Binder edits against the damage-inducible protein DinB

The target is the damage-inducible protein DinB from Phycisphaerae.

Target sequence: MSQNDPDHQTDPHAVLLAHDRWANNQLYAACQALSQEQFTQPFPMGTGSLRNNLVHNLGAMRGWTDVLDETESRPRLEEGQHTLDDIIAMHDPIADDFQRAALRRPFDTIINRQRGDESYTFTVGGILAHVTTHSMHHRAQCLNMLRQLGIESLPRSSVMEWMLFADTQ

Starting binder sequence: GYIVTYYKVTAKIYTPEDEDDPFFTDTRYLNEAEFEQLLAVAPTARAIALLFASDFGTFPAKIDRVEVVIEEGEVEYKN

Backbone model:
């Protein structure tokens, strides 16, 4: 579906989900040009490297899908050794599952979650907002890491850039 | 160049189902401002671990114990 479809751009929640997918792919493309040493280079920010930040974002999306589906939390998507190809292969299935789970019910739906004796409540819309803004936070760290690696032409990342350029290659 | 202090914070959550392997582990690198903000909102090991886990939507039914390790380091940046 074209990025310029009016229905795609009229619902802020649909915009946030489409932007998140596009922005992740922009970063993955930029990371494909890196050596393995650069992709895993340690930085004292975020979760410690480009690789770890990218896996961290996928893990958050997958974990909150469990909350939306009201199923038990799966074990954390591990910080183990994922290649960029692994991350790219995991991305669309995880994003598709999150989108399905987030969009199947009204955004004001309340979801309760137990943690020991404590109960936490969330709205579906709140979870969607958390996942997309959390992803943006860590993508900003990835852009900083790319800059420190000497990449002068950083990938586009903002919602405005998505609106202007997402149909260009 | 200049020197920047950072804090490497590793949090682990253990459940009764497995005493040896954590159900959740996460490591974050924080600058001084971020670390001060973390301690302001999460002043205990349990609060830190739960805050980290909340980014993932991780809510284990029971928590046996938590472990948090904080390591201070320095990095030099060139101008």
């Amino acid at each position: 579906m074209s990025q310029n479809d009016p229905d795609h751009q009229t619902d802020p929640h649909a915009v946030l989900l489409a932007h998140d997918r596009w922005a992740n792919n922009q970063l993955y493309a930029a990371c494909q040009a890196l050596s393995q040493e650069q992709f895993t280079q340690p930085f004292p920010m975020g979760t410690g490297s480009l690789r770890n930040n990218l896996v961290h974002n996928l893990g958050a999306m997958r974990g909150w899908t469990d909350v939306l589906d009201e199923t038990e939390s799966r074990p954390r998507l591990e910080e183990g050794q994922h290649t960029l190809d692994d991350i790219i292969a995991m991305h669309d299935p995880i994003a598709d599952d999150f989108q399905r789970a987030a969009l199947r019910r009204p955004f004001d739906t309340i979801i309760n979650r137990q943690r020991g004796d404590e109960s936490y409540t969330f709205t579906v819309g709140g979870i969607l907002a958390h996942v997309t803004t959390h992803s943006m936070h860590h993508r900003a760290q990835c852009l900083n890491m790319l800059r420190q690696l000497g990449i002068e032409s950083l990938p586009r990342s903002s919602v405005m850039e998505w609106m202007l350029f997402a149909d260009t290659q | 160049g200049y020197i920047v202090t950072y804090y490497k914070v590793t949090a682990k959550i253990y459940t009764p189902e497995d005493e040896d392997d954590p159900f959740f582990t996460d490591t974050r690198y924080l600058n001084e401002a971020e670390f001060e903000q973390l301690l302001a909102v999460a002043p205990t090991a349990r609060a830190i671990a739960l805050l980290f886990a909340s980014d993932f939507g991780t809510f284990p039914a029971k928590i046996d114990r938590v472990e948090v390790v904080i390591e201070e380091g320095e990095v030099e940046y060139k101008n």

All structures and binding outcomes here are computed predictions, with no affinity measurements behind them.

Problem: Binder loop residue T58 grazes target S73, and V75, in the third strand, rests against target P44. What do T58Y and V75L do together?

Solution: Predicted binding is essentially unchanged, so the starting design remains the running best. Y58 lies against target S73 and R76 and hydrogen-bonds to the backbone of R74 and R76, while L75 still meets target P44. The added contacts bring no evident benefit.

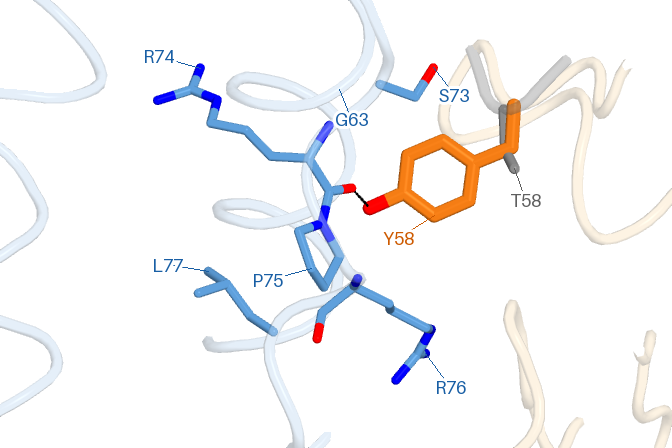
T58Y beside target S73, R74 and R76, with the old side chain gray, the new one orange and target residues blue. The close-ups each come from a single predicted structure, whose polar contacts are dashed; the discussion ignores those that don't recur across predictions.

Problem: Binder loop residue G57 lightly touches target W64, V67 and S73. How does G57M fare?

Solution: This candidate is predicted to bind much more weakly and is dropped. Methionine reaches target W64, V67, Y120 and F122, but binder D55 loses a hydrogen bond with target H130. The loop probably depends on glycine's small size or flexibility.

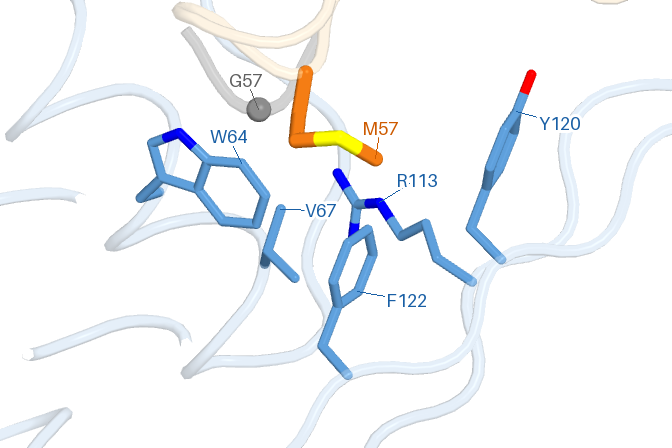
G57M among target W64, V67, Y120 and F122.

Problem: F56, in the binder's second helix, contacts target H56, G59 and A60 and shares a backbone hydrogen bond with W64. Binder V75 touches target P44. What follows from F56Y and V75Y?

Solution: The predicted effect is positive, and both edits enter the running best. Y56 hydrogen-bonds to target H56 and reaches R76, while Y75 stays on target P44. Binder Y77 and K78 gain contacts with target M45 and Q148, respectively. The bond to H56 may help, but neither edit is tested alone.

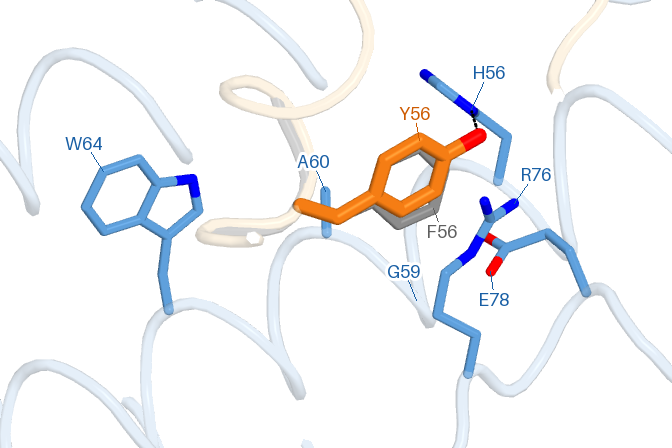
F56Y near target H56, G59, A60 and R76.

Problem: Binder Y6, in the first strand, touches target P44, and loop residue F59 nestles against target W64, Y120 and F122. What happens with Y6W and F59I?

Solution: The pair is computed to be strongly unfavorable and is discarded. W6 keeps target P44, while I59 meets target R115, Y120 and F122 but misses W64. Losing that aromatic contact is a plausible cause, though tryptophan's bulk may also matter.

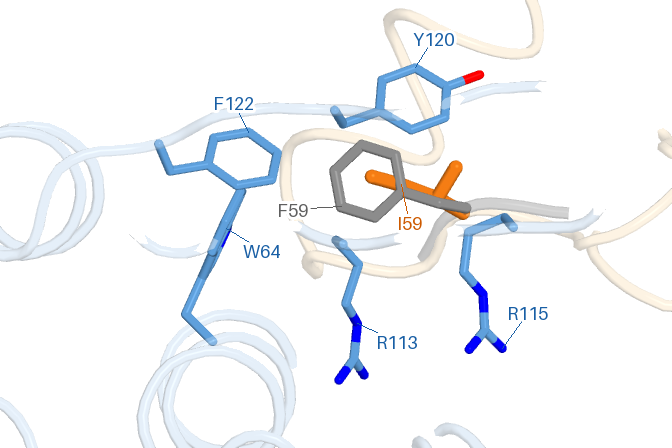
F59I with target W64, R115, Y120 and F122.

Problem: Binder Y6 leans on target P44, and S54, in the second helix, has a backbone-mediated hydrogen bond with target W64. How do Y6M and S54F perform?

Solution: Weaker binding is predicted, so the running best stands. M6 retains target P44, but F54 trades the hydrogen bond for contact with target Y120, and binder D55 leaves target H134. The large ring may unsettle this helix, although Y6M could contribute.

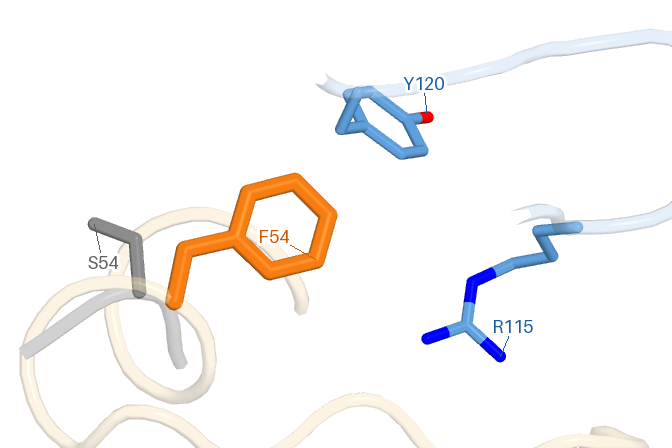
S54F beside target R115 and Y120.

Problem: In the binder's third strand, E76 skims target Q148, and Y77 contacts target M45 and Q148. What is the effect of E76V and Y77A?

Solution: The predicted effect is neutral, and neither edit is kept. Both new residues only brush target Q148, suggesting that the tyrosine ring is dispensable.

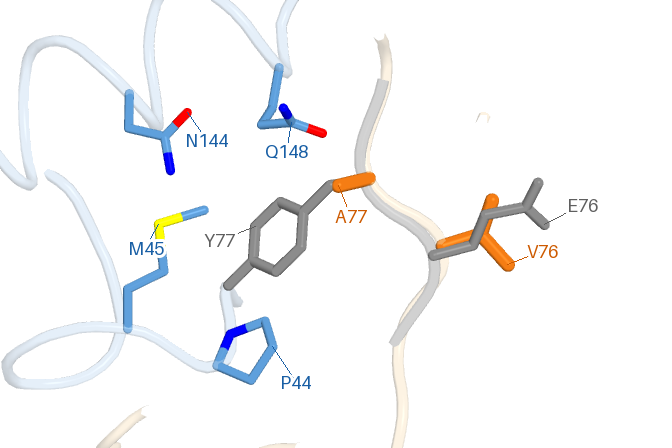
Y77A and E76V near target M45 and Q148.

Problem: In the binder's loop, G57 grazes target W64, V67 and S73, and A61 touches target R115. What do G57S and A61R bring?

Solution: The predicted effect is negative, and both are set aside. S57 hydrogen-bonds to the backbone of target G63 and W64. R61 forms a salt bridge with target E72 but approaches the positively charged R115. Charge repulsion or the loss of glycine may outweigh the new bonds.

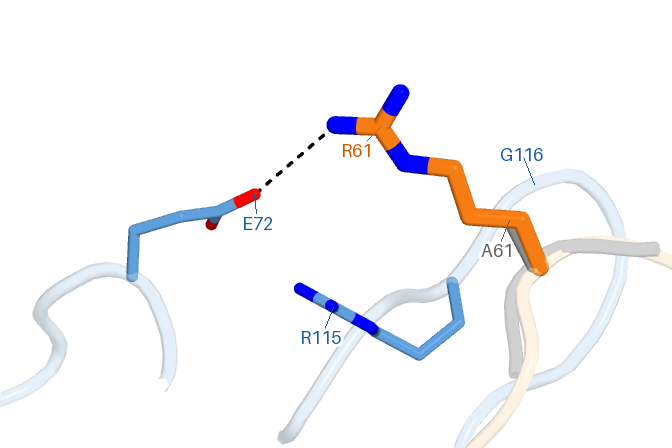
A61R with target E72, R115 and G116.

Problem: Binder Y29, in the second strand, covers target P44, M45, T47 and G48, and binder F59 meets target W64, Y120 and F122. How do Y29M and F59W fare?

Solution: This candidate is predicted to bind more weakly and is not kept. M29 preserves a backbone hydrogen bond with target G46 but loses T47, while W59 retains the aromatic partners. Reduced coverage or crowding by the larger ring could be responsible.

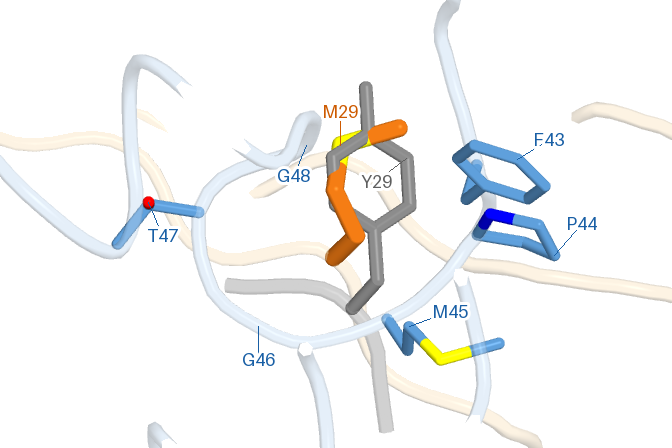
Y29M along target P44, M45, G46, T47 and G48.

Problem: Binder T25, in the second strand, has a backbone-mediated hydrogen bond with target R76, and Y77 rests on target M45 and Q148. What results from T25E and Y77M?

Solution: The pair is computed to be favorable and joins the running best. E25 keeps that bond, M77 contacts target Q148, and binder Y75 gains target F43. Glutamate's negative charge may suit the nearby arginine, but the contacts do not clearly explain the gain.

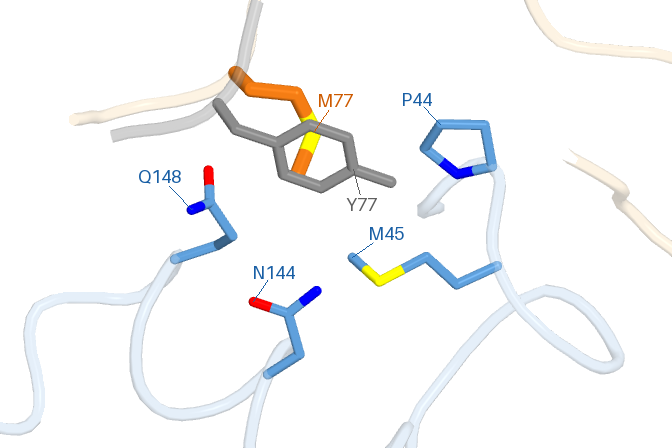
Y77M beside target P44, M45 and Q148.

Problem: Binder A61 touches target R115, and binder M77 touches target Q148. What do A61S and M77Y change?

Solution: Predicted binding stays about level, leaving the running best in place. S61 still meets target R115, and Y77 regains target M45. Methionine therefore seems inessential at position 77.

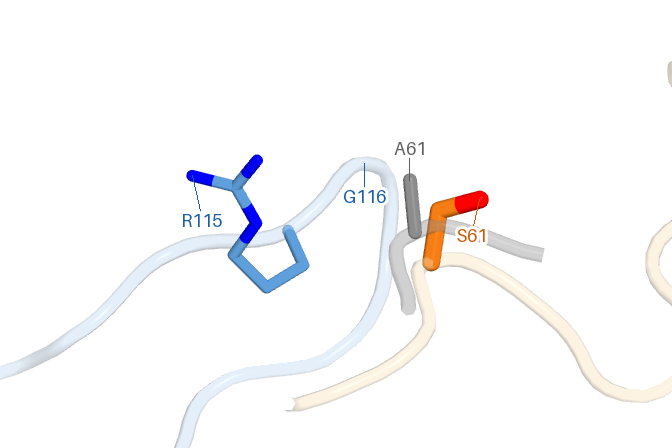
A61S near target R115 and G116.

Problem: Binder Y56 hydrogen-bonds to target H56 and R76 and lies against G59. How does Y56Q compare?

Solution: It is predicted to bind more tightly and becomes the running best. Q56 hydrogen-bonds to both the side chain and backbone of target H56 and touches A60. A flexible, neutral amide probably fits these polar groups better than a rigid ring. Contacts around target R76 also rearrange.

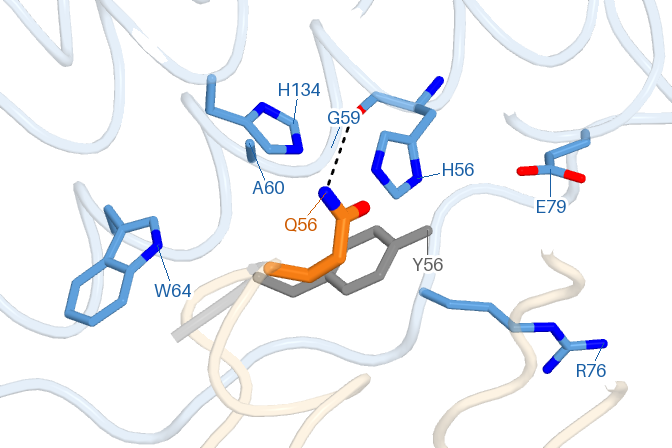
Y56Q among target H56, G59, A60 and R76.

Problem: Binder A61 now shares a backbone hydrogen bond with target G116. What does A61L do?

Solution: The edit is computed to be neutral and is not adopted. L61 makes the same bond, which needs no particular side chain.

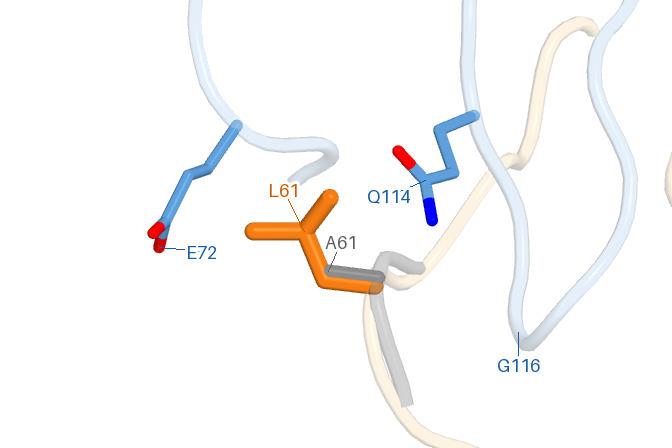
A61L with target E72, Q114 and G116.

Problem: Binder T58 has a backbone-mediated hydrogen bond with target R115, and F59 sits among target W64, V67, R113, R115, Y120 and F122. What happens with T58W and F59S?

Solution: The predicted effect is negative, so both are dropped. W58 meets target S73 and R76. S59 keeps target R113 and a hydrogen bond with S73 but loses the hydrophobic cluster, likely because serine is too small and polar. Either edit may contribute to the decline.

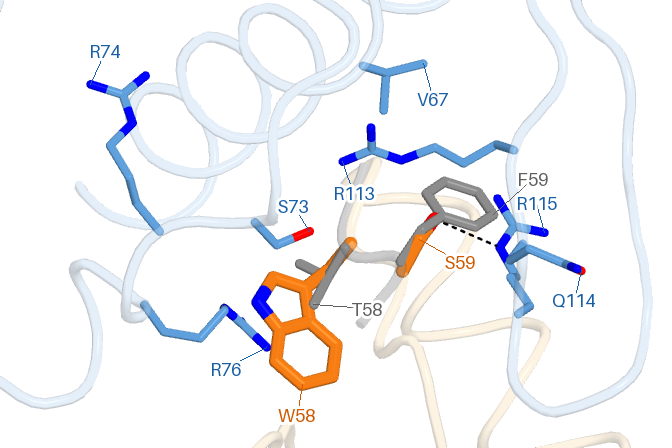
F59S and T58W near target V67, S73, R76, R113 and R115.

Problem: Binder T27, in the second strand, skims target G46 and T47, while Y75 contacts target F43 and P44. What follows from T27S and Y75M?

Solution: Little change in binding is predicted, and the running best holds. S27 remains peripheral, and M75 covers target P42, F43 and P44, suggesting that this patch accepts different hydrophobic shapes.

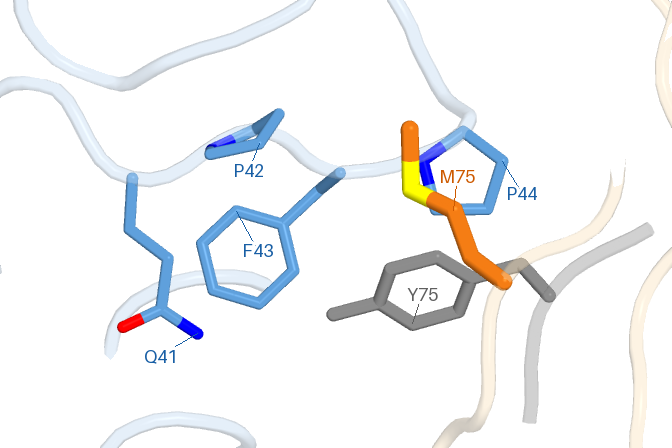
Y75M beside target P42, F43 and P44.

Problem: Binder F23, in the second strand, lies along target S73, R74 and P75 and pairs with the backbone of R76. Binder Q56 hydrogen-bonds to target H56. How do F23E and Q56E perform?

Solution: Together they are computed to be unfavorable and are rejected. E23 has no lasting target contact, and E56 abandons target H56 for a salt bridge with R76. That charge pair apparently cannot offset the combined losses.

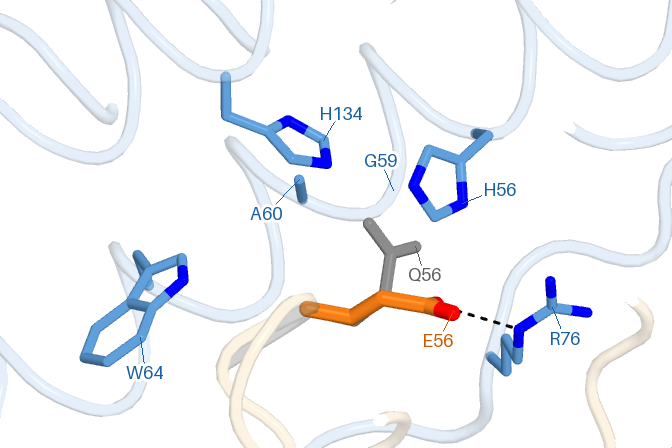
Q56E with target H56, A60 and R76.

Problem: Binder Q56 touches target A60 and bonds with the side chain and backbone of target H56. What is the effect of Q56F?

Solution: This candidate is predicted to bind more weakly, so glutamine stays. F56 contacts target H56, G59, A60 and R76, but its ring cannot replace the amide's hydrogen bonds, which probably explains the difference.

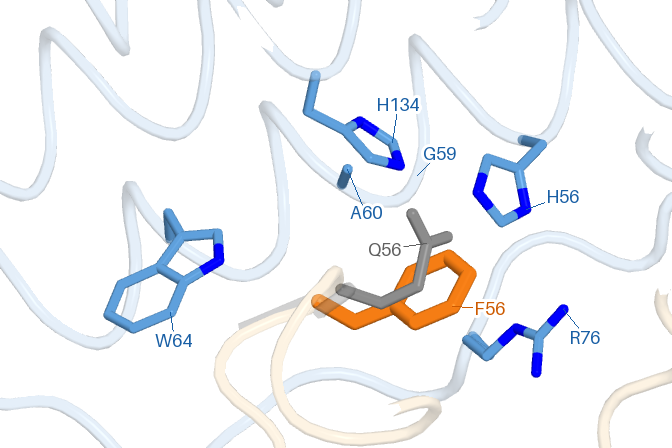
Q56F among target H56, G59, A60 and R76.

The best design overall carries T25E, F56Q, V75Y and Y77M and is predicted to bind much more tightly than the start.

Final binder sequence: GYIVTYYKVTAKIYTPEDEDDPFFEDTRYLNEAEFEQLLAVAPTARAIALLFASDQGTFPAKIDRVEVVIEEGEYEMKN

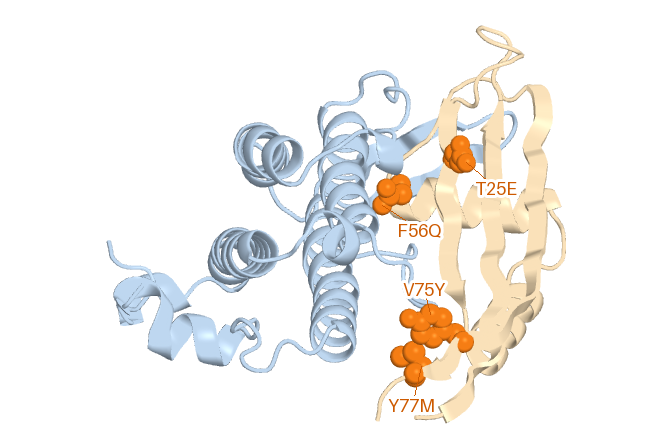
The final complex, with the target pale blue, the binder pale orange and side chains that differ from the start as orange spheres.

Against this target, the predictions favor a neutral amide at binder position 56 to bond with target H56, glycine at 57, and phenylalanine at 59 against target W64, Y120 and F122. They also lean toward aromatic binder residues at 23 and 29 along the target's loops, glutamate at 25 near target R76, serine at 54, and a sizeable hydrophobic group at 75 over target F43 and P44. Of these preferences, only those at 56 and 57 rest on single edits.

Binder positions 61 and 77 appear fairly tolerant. The predictions argue against bulk at 57 and, less certainly, against shrinking 59, placing acids at 23 and 56, or putting positive charge beside target R115.